# Mutating a nanobody against a cation diffusion facilitator family protein

The target was a cation diffusion facilitator family protein from Gammaproteobacteria, possibly a single domain of it.

Target sequence: MLAFTAFLLARETKGLLIGEPAHAHVTDSLLRIAASDPDVRAANGVFTMQMGPNQVVAALSAEFEDSRTTPQIEACVGRIEAAAKQQHPELTALFIKPQTPETWRAQRAQIESGAKTE

Starting nanobody, numbered sequentially along its chain: QVQLVESGGALVQPGGSLRLSCAASGFTLSDSNLRWYRQAPGKEREWVAGMYIVTNSISYEDSVKGRFTISRDDARNTVYLQMNSLKPEDTAVYYCNVNSIGNYWGQGTQVTVSS

The predicted pose of the binder on its target:
Amino acid sequence: MLAFTAFLLARETKGLLIGEPAHAHVTDSLLRIAASDPDVRAANGVFTMQMGPNQVVAALSAEFEDSRTTPQIEACVGRIEAAAKQQHPELTALFIKPQTPETWRAQRAQIESGAKTE
Amino acid sequence: QVQLVESGGALVQPGGSLRLSCAASGFTLSDSNLRWYRQAPGKEREWVAGMYIVTNSISYEDSVKGRFTISRDDARNTVYLQMNSLKPEDTAVYYCNVNSIGNYWGQGTQVTVSS
């Protein structure tokens, strides 16, 4: 009896733990917005967090084109932020981290490995 | 599965023309940003041209503007880069890139402009 009940609960909770990120539509949209800017070489990934009923915070990892000046990168960030907030009014804040795809992938792998060992 | 296959790279004289092709499979061209990059020996890879879906726009790097033209043929699912008035500094490996939900690259095609 207990083993069967535990199996059913584990199966149900496993689905919840493996489910899609809560903000898949926002993250996909942010990646497309960023990737559509000529000054962005790669839009690597997005983290989101629900802060309240209509309040989402996002962090976007992006690689910029190498020959761009600091003012050009700042203008690029401004364009992405404006478009993101226009399409996603619930987005309270968007932080854009300049990062290579290689560094982003290494950090993701480290986070996933640490989560498993903890 | 997204696949990108570039072709059309060759040796040409200065002032000549080439058309590069990038045959795409596994996605529809209208669903992705389509870009050309190039990398000269010993240099960083640089952006050359792009077609962008969100803005519905075409953009070029300043040094190729007026000489290069990006286009696509939806029936053949192929992206083109028409390169006119070629100069020795255009010598590079040219890469096709698809960048939307994923970031995919072709293997590249060599363009050499030599007097």

All structures and binding effects here were computed, and would need to be confirmed by experiment.

## 1. D31->S and V54->F

The binder's D31, in CDR1, made a backbone hydrogen bond to target R32, while V54, in CDR2, rested against the helix bearing target R32, I33 and S36. Carrying D31->S and V54->F, the modelled complex appeared far less stable than that of the parent sequence, the best design so far, which was therefore kept. No reliable binding arrangement emerged. Phenylalanine may have crowded the helix, but the mutations were not tested separately.

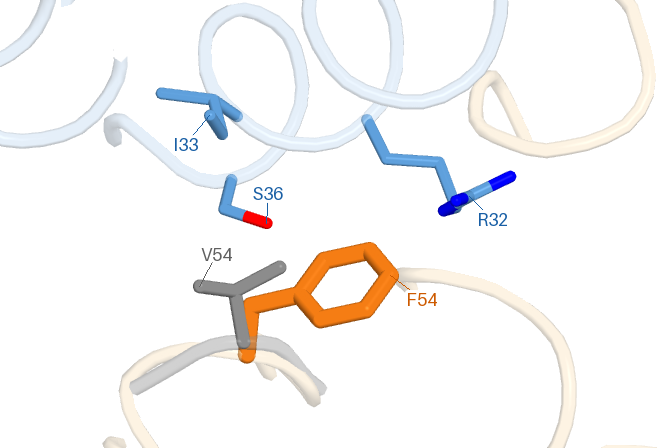
V54->F beside target R32, I33 and S36, with the old side chain gray, the new one orange and target residues blue. In every panel, a dashed line is a polar contact in that particular model; the discussion ignores those that don't recur across predictions.

## 2. N33->W

In CDR1, the binder's N33 lay against target S36 and hydrogen-bonded to it and to the backbone of target A35. The N33->W change sharply decreased predicted affinity and was discarded. The mutant could not be placed with confidence, probably because an indole ring was too large for this close polar contact.

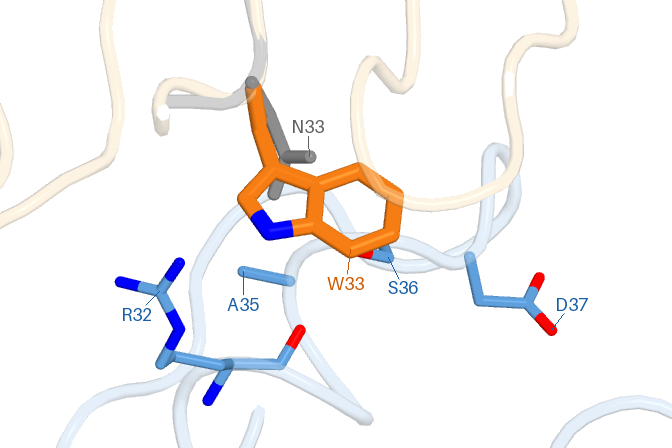
N33->W, superposed on the parent's pose, with target R32, A35, S36 and D37.

## 3. I53->L and S100->T

The binder's I53 (CDR2) grazed target R32 and S36, and its S100 (CDR3) grazed target L31, R32 and A35. The I53->L, S100->T mutant was predicted to bind less favorably than the parent sequence, which stayed. Its placement was uncertain, and such faint original contacts did not explain the loss.

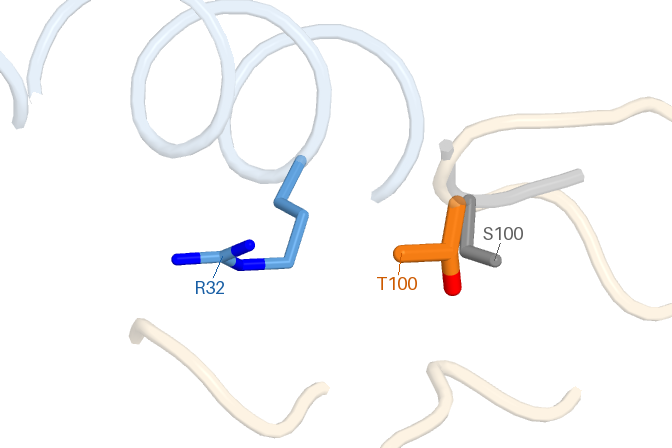
S100->T beside target R32.

## 4. R35->W and I101->W

The binder's R35 (CDR1) hydrogen-bonded to the backbone of target V40 and R41, whereas I101 (CDR3) had no lasting contact. With R35->W and I101->W, the computed complex appeared much less stable, and both were dropped. No dependable pose was found. Tryptophan probably could not replace arginine's long reach to backbone carbonyls, although the added bulk at 101 may also have mattered.

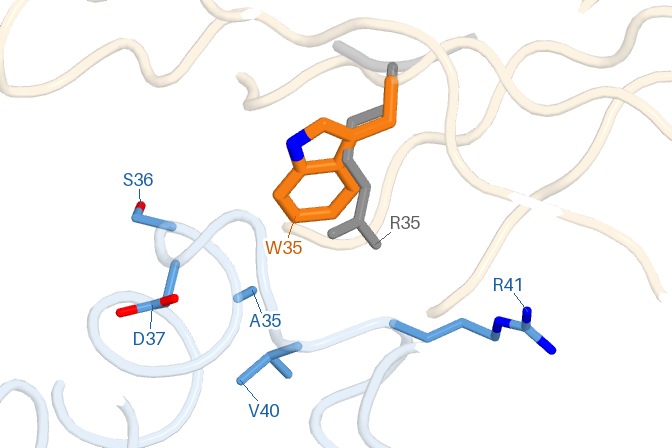
R35->W, superposed on the parent's pose, with target A35, S36, D37, V40 and R41.

## 5. N103->Q

The binder's N103, in CDR3, only brushed target A42 on a strand. The N103->Q change increased predicted affinity, and this mutant became the parent sequence. The longer amide lightly touched target R41 as well as A42, while binder N99 lost its hydrogen bond to the R41 backbone. These contacts did not clearly account for the gain.

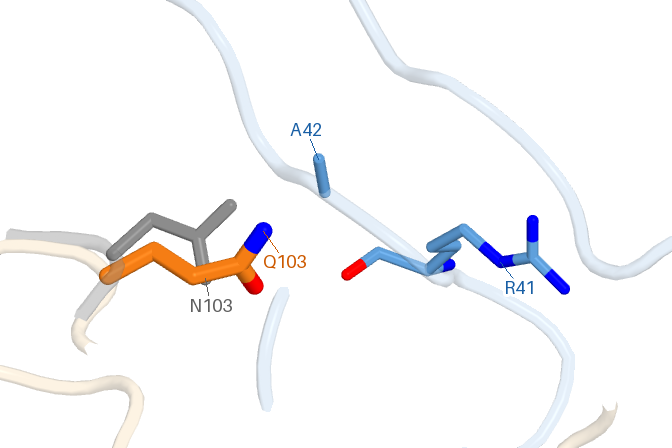
N103->Q beside target R41 and A42.

## 6. D31->Q and Y52->N

In the new parent, binder D31 had no persistent contact, and Y52 (CDR2) leaned on target S36 and P38. The D31->Q, Y52->N mutant was computed to bind far less favorably and was rejected. It had no trustworthy pose. Removing the ring may have left target P38 without enough cover, but neither mutation could be singled out.

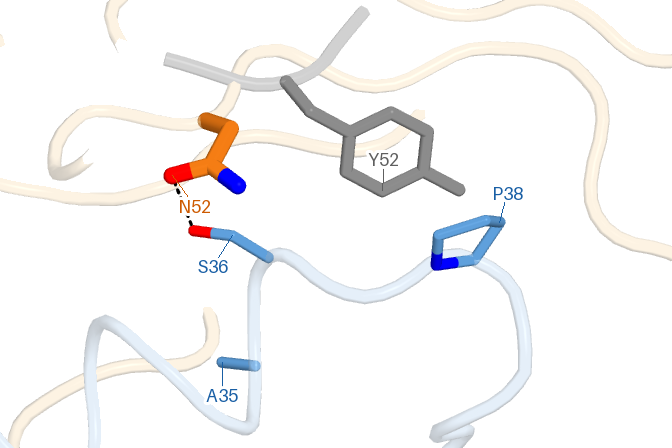
Y52->N beside target A35, S36 and P38.

## 7. D31->F and I101->V

Neither D31 nor I101 of the binder touched the target consistently. Carrying D31->F and I101->V, the modelled complex appeared far less stable, so the parent sequence remained. The mutant's position on the target was unresolved, and the old contacts offered no explanation.

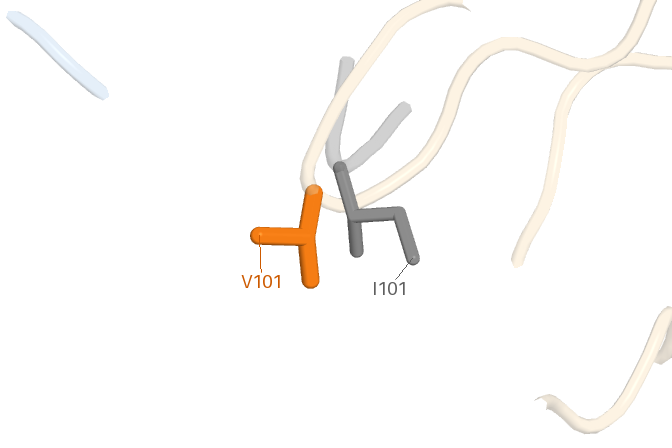
I101->V, superposed on the parent's pose, with no target residue near enough to draw.

## 8. N33->S and S57->Y

Binder N33 hydrogen-bonded to target S36 and the A35 backbone, while S57 (CDR2) made no regular contact. Together, N33->S and S57->Y decreased predicted affinity and were not retained.

The binder shifted. Its S33 bonded to the backbone of target A35 and S36 and lay against S36 and P38. Its Y57 met target P38 and R79 and hydrogen-bonded to D39 and R79. Binder R35 gained a salt bridge to target E65 and bonds to the A35 and D37 backbone, but binder R35 and R45 both lost their bonds to target R41. That loss may have contributed, though the contacts alone did not settle it.

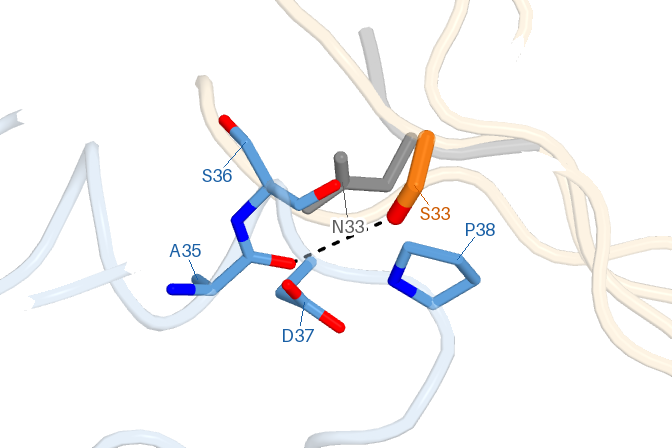
N33->S with target A35, S36, D37 and P38, the old binder superposed on the new pose.

## 9. N33->S and V54->A

Binder N33 still bonded to target A35 and S36, and V54 sat against target R32 and S36. The N33->S, V54->A mutant was predicted to bind much less favorably and was set aside. No credible pose was obtained. Shortening both side chains at once may have left too little surface against the helix.

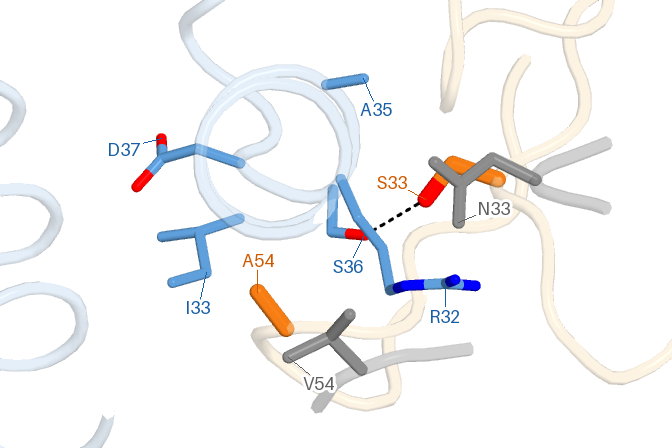
V54->A and N33->S beside target R32, I33, A35, S36 and D37.

## 10. Y52->N and S57->Y

Binder Y52 covered target S36 and P38, while S57 remained unengaged. With Y52->N and S57->Y, the computed complex appeared more stable, and the mutant became the parent sequence.

The pose shifted, with binder N52 against target S36, and Y57 against target P38 and R79, hydrogen-bonding to the latter. Binder R35 formed a salt bridge with target E65, W47 moved from target P38 to R68, and S59 bonded to target D39. A like-charge approach between binder E44 and target D66 disappeared, as did binder R45's bond to target R41. Each mutation had fared poorly with another partner, suggesting that they worked together, the new ring taking over target P38 from the old.

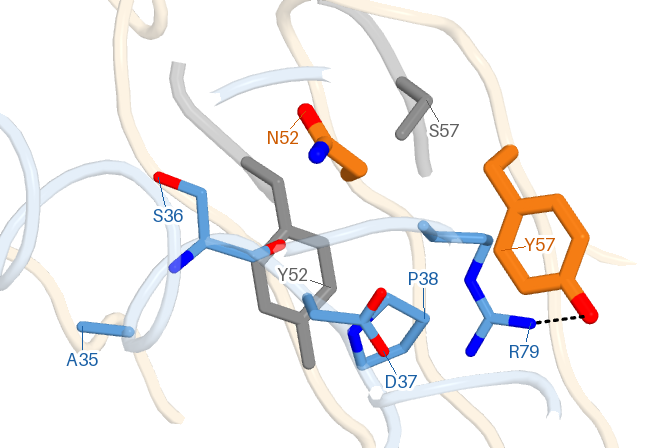
Y52->N and S57->Y beside target A35, S36, D37, P38 and R79.

## 11. S32->Y

The binder's S32, in CDR1, made only glancing contact with target S36. The S32->Y change greatly decreased predicted affinity and was discarded. The binding arrangement became uncertain. The ring may have fitted poorly into this parent's CDR1, but the slight original contact gave little evidence.

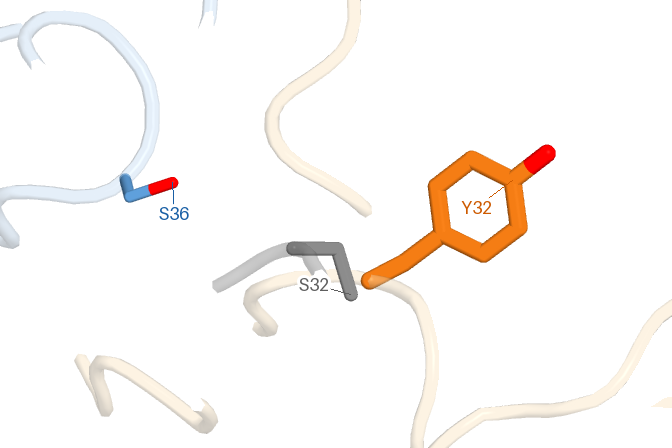
S32->Y beside target S36.

## 12. G50->A and S59->T

In CDR2, binder G50 skimmed target P38, and S59 rested on P38 while hydrogen-bonding to target D39 and R68. The G50->A, S59->T mutant was computed to bind far less favorably, leaving the parent sequence in place. It yielded no reliable pose. Each mutation added only a methyl group, suggesting little spare room beside the proline at one or both positions.

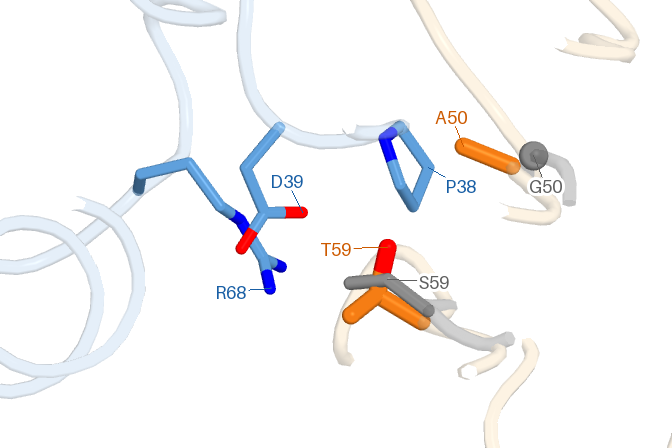
S59->T and G50->A, superposed on the parent's pose, with target P38, D39 and R68.

## 13. G50->V and N99->M

Binder G50 lay just within reach of target P38, and N99 (CDR3) again hydrogen-bonded to the target R41 backbone. Carrying G50->V and N99->M, the modelled complex appeared much less stable, and neither was kept. The mutant could not be positioned reliably. Valine may have crowded the proline, and methionine lacked the amide suited to backbone bonding.

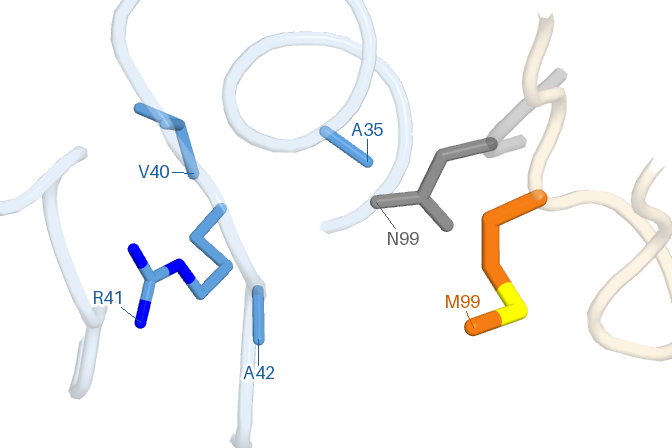
N99->M, superposed on the parent's pose, with target A35, V40, R41 and A42.

## 14. Y57->L and N99->L

Binder Y57 lay across target P38 and R79, bonding to R79, while N99 held the target R41 backbone. The Y57->L and N99->L changes sharply decreased predicted affinity and were rejected. No convincing pose remained. Leucine side chains cannot form hydrogen bonds, so either mutation could have removed an anchor.

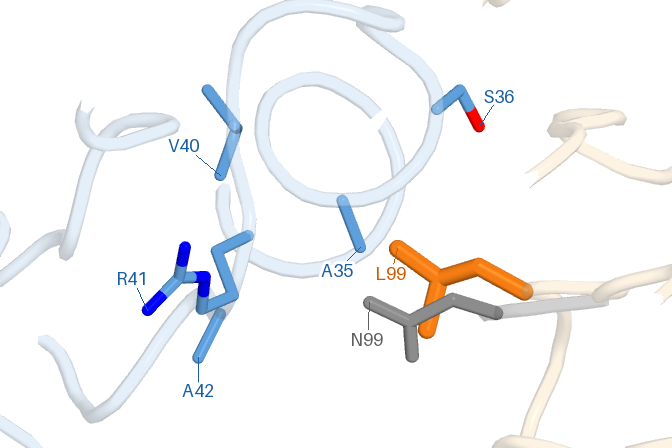
N99->L, superposed on the parent's pose, with target A35, S36, V40, R41 and A42.

## 15. D31->F and N33->S

Binder D31 now brushed target R32, while N33 bonded to the target A35 backbone and sat against S36. The D31->F, N33->S mutant was predicted to bind more favorably and became the parent sequence.

Binder F31 nestled against target R32, I33 and Q87 and made a backbone hydrogen bond to S36, while S33 preserved the asparagine's contacts. New backbone hydrogen bonds joined binder S32 to target S36, binder W47 to target P38, and binder N99 to target A35. The smaller serine may have let CDR1 settle closer as the ring covered nonpolar surface. Both mutations had appeared in poorer mutants, so the benefit probably depended on their pairing or on the reshaped CDR2.

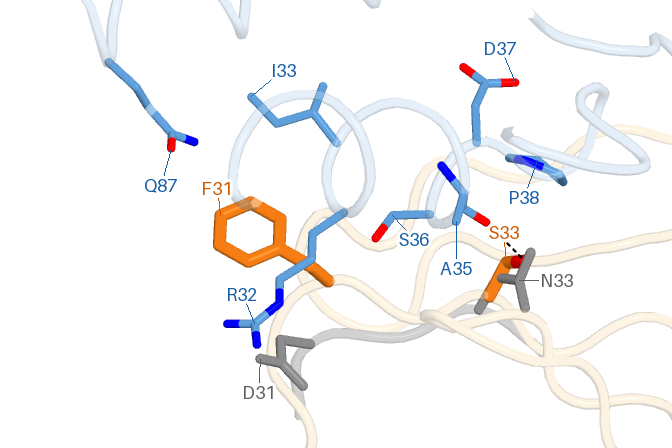
N33->S and D31->F beside target R32, I33, A35, S36, D37, P38 and Q87.

## 16. N56->G

The binder's N56, in CDR2, had no sustained target contact. With N56->G, the computed complex appeared about as stable as that of the parent sequence, which was kept. Glycine likewise stayed clear of the target, although binder F31 lost its backbone bond to target S36. The side chain at 56 seemed to contribute little.

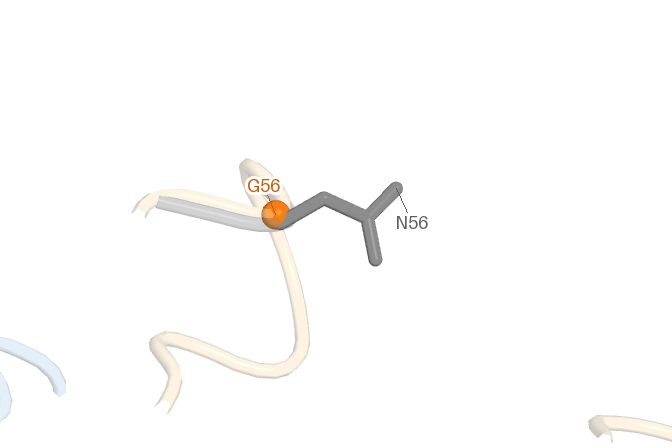
N56->G, with no target residue near enough to draw.

## 17. S32->Y

Binder S32 now made a backbone hydrogen bond to target S36. The S32->Y change left predicted affinity essentially unaltered and was not adopted. Binder Y32 lay against target R32, while F31 lost that contact, and both positions lost their bonds to target S36. One ring apparently substituted for the other. The contrast with mutant 11 suggested that tolerance here depended on the surrounding residues.

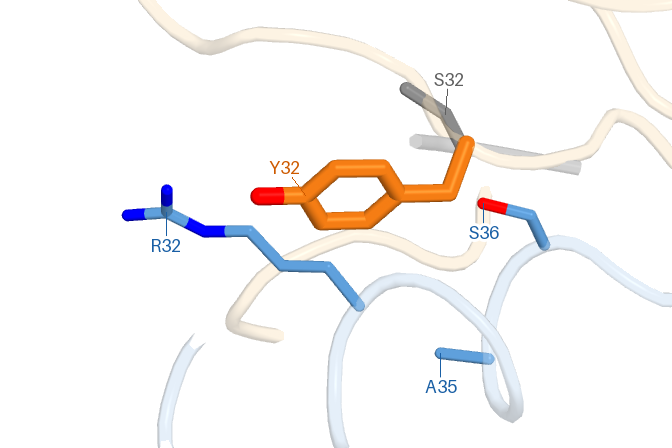
S32->Y beside target R32, A35 and S36.

## 18. I101->V

Binder I101 now rested against target R32. The I101->V mutant was predicted to bind about as favorably as the parent sequence, which remained unchanged. The shorter valine made no lasting contact, implying that the isoleucine's contribution was minor.

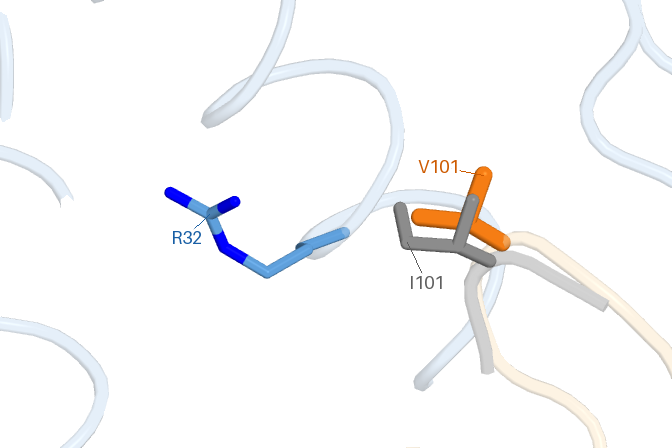
I101->V with target R32, the old binder superposed on the new pose.

## What the predictions favored

The best design was mutant 15, carrying D31->F, N33->S, Y52->N, S57->Y and N103->Q. Its interface was modelled with confidence, and it was predicted to bind far better than the starting nanobody.

Final sequence: QVQLVESGGALVQPGGSLRLSCAASGFTLSFSSLRWYRQAPGKEREWVAGMNIVTNYISYEDSVKGRFTISRDDARNTVYLQMNSLKPEDTAVYYCNVNSIGQYWGQGTQVTVSS

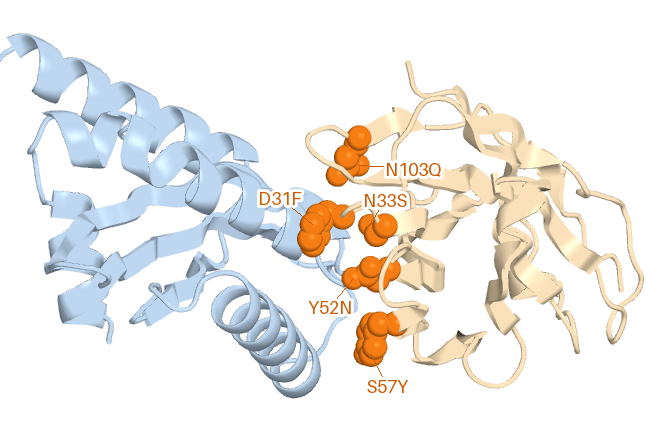
The final complex, with the target pale blue, the binder pale orange and the mutated side chains as orange spheres.

Against the target helix from R32 to S36, the predictions favored an aromatic ring at binder position 31 together with compact polar residues at 33 and 52. At target P38 and R79, they favored tyrosine at binder 57, paired with asparagine at 52, with small G50 and S59 retained nearby.

The target's exposed backbone at A35, V40 and R41 suited hydrogen-bonding side chains, supplied by binder R35, N99 and Q103, of which only the last had its predicted benefit isolated by a single mutation. Binder R35 and Y37 engaged target E65. In the framework, binder W47 lay against target E65 and R68, Y60 made a backbone bond to R68, and D62 formed a salt bridge with R68 and a hydrogen bond to target Q72.

The predictions disfavored tryptophan at binder 33. They also disfavored mutants with nonpolar replacements at 35 or 99, enlargement at 50 or 59, or changes to V54, although these were tested only in pairs. Binder positions 56 and 101 tolerated smaller residues in the final design. Above all, the predictions favored combinations, since mutations that fared poorly in one setting could contribute in another.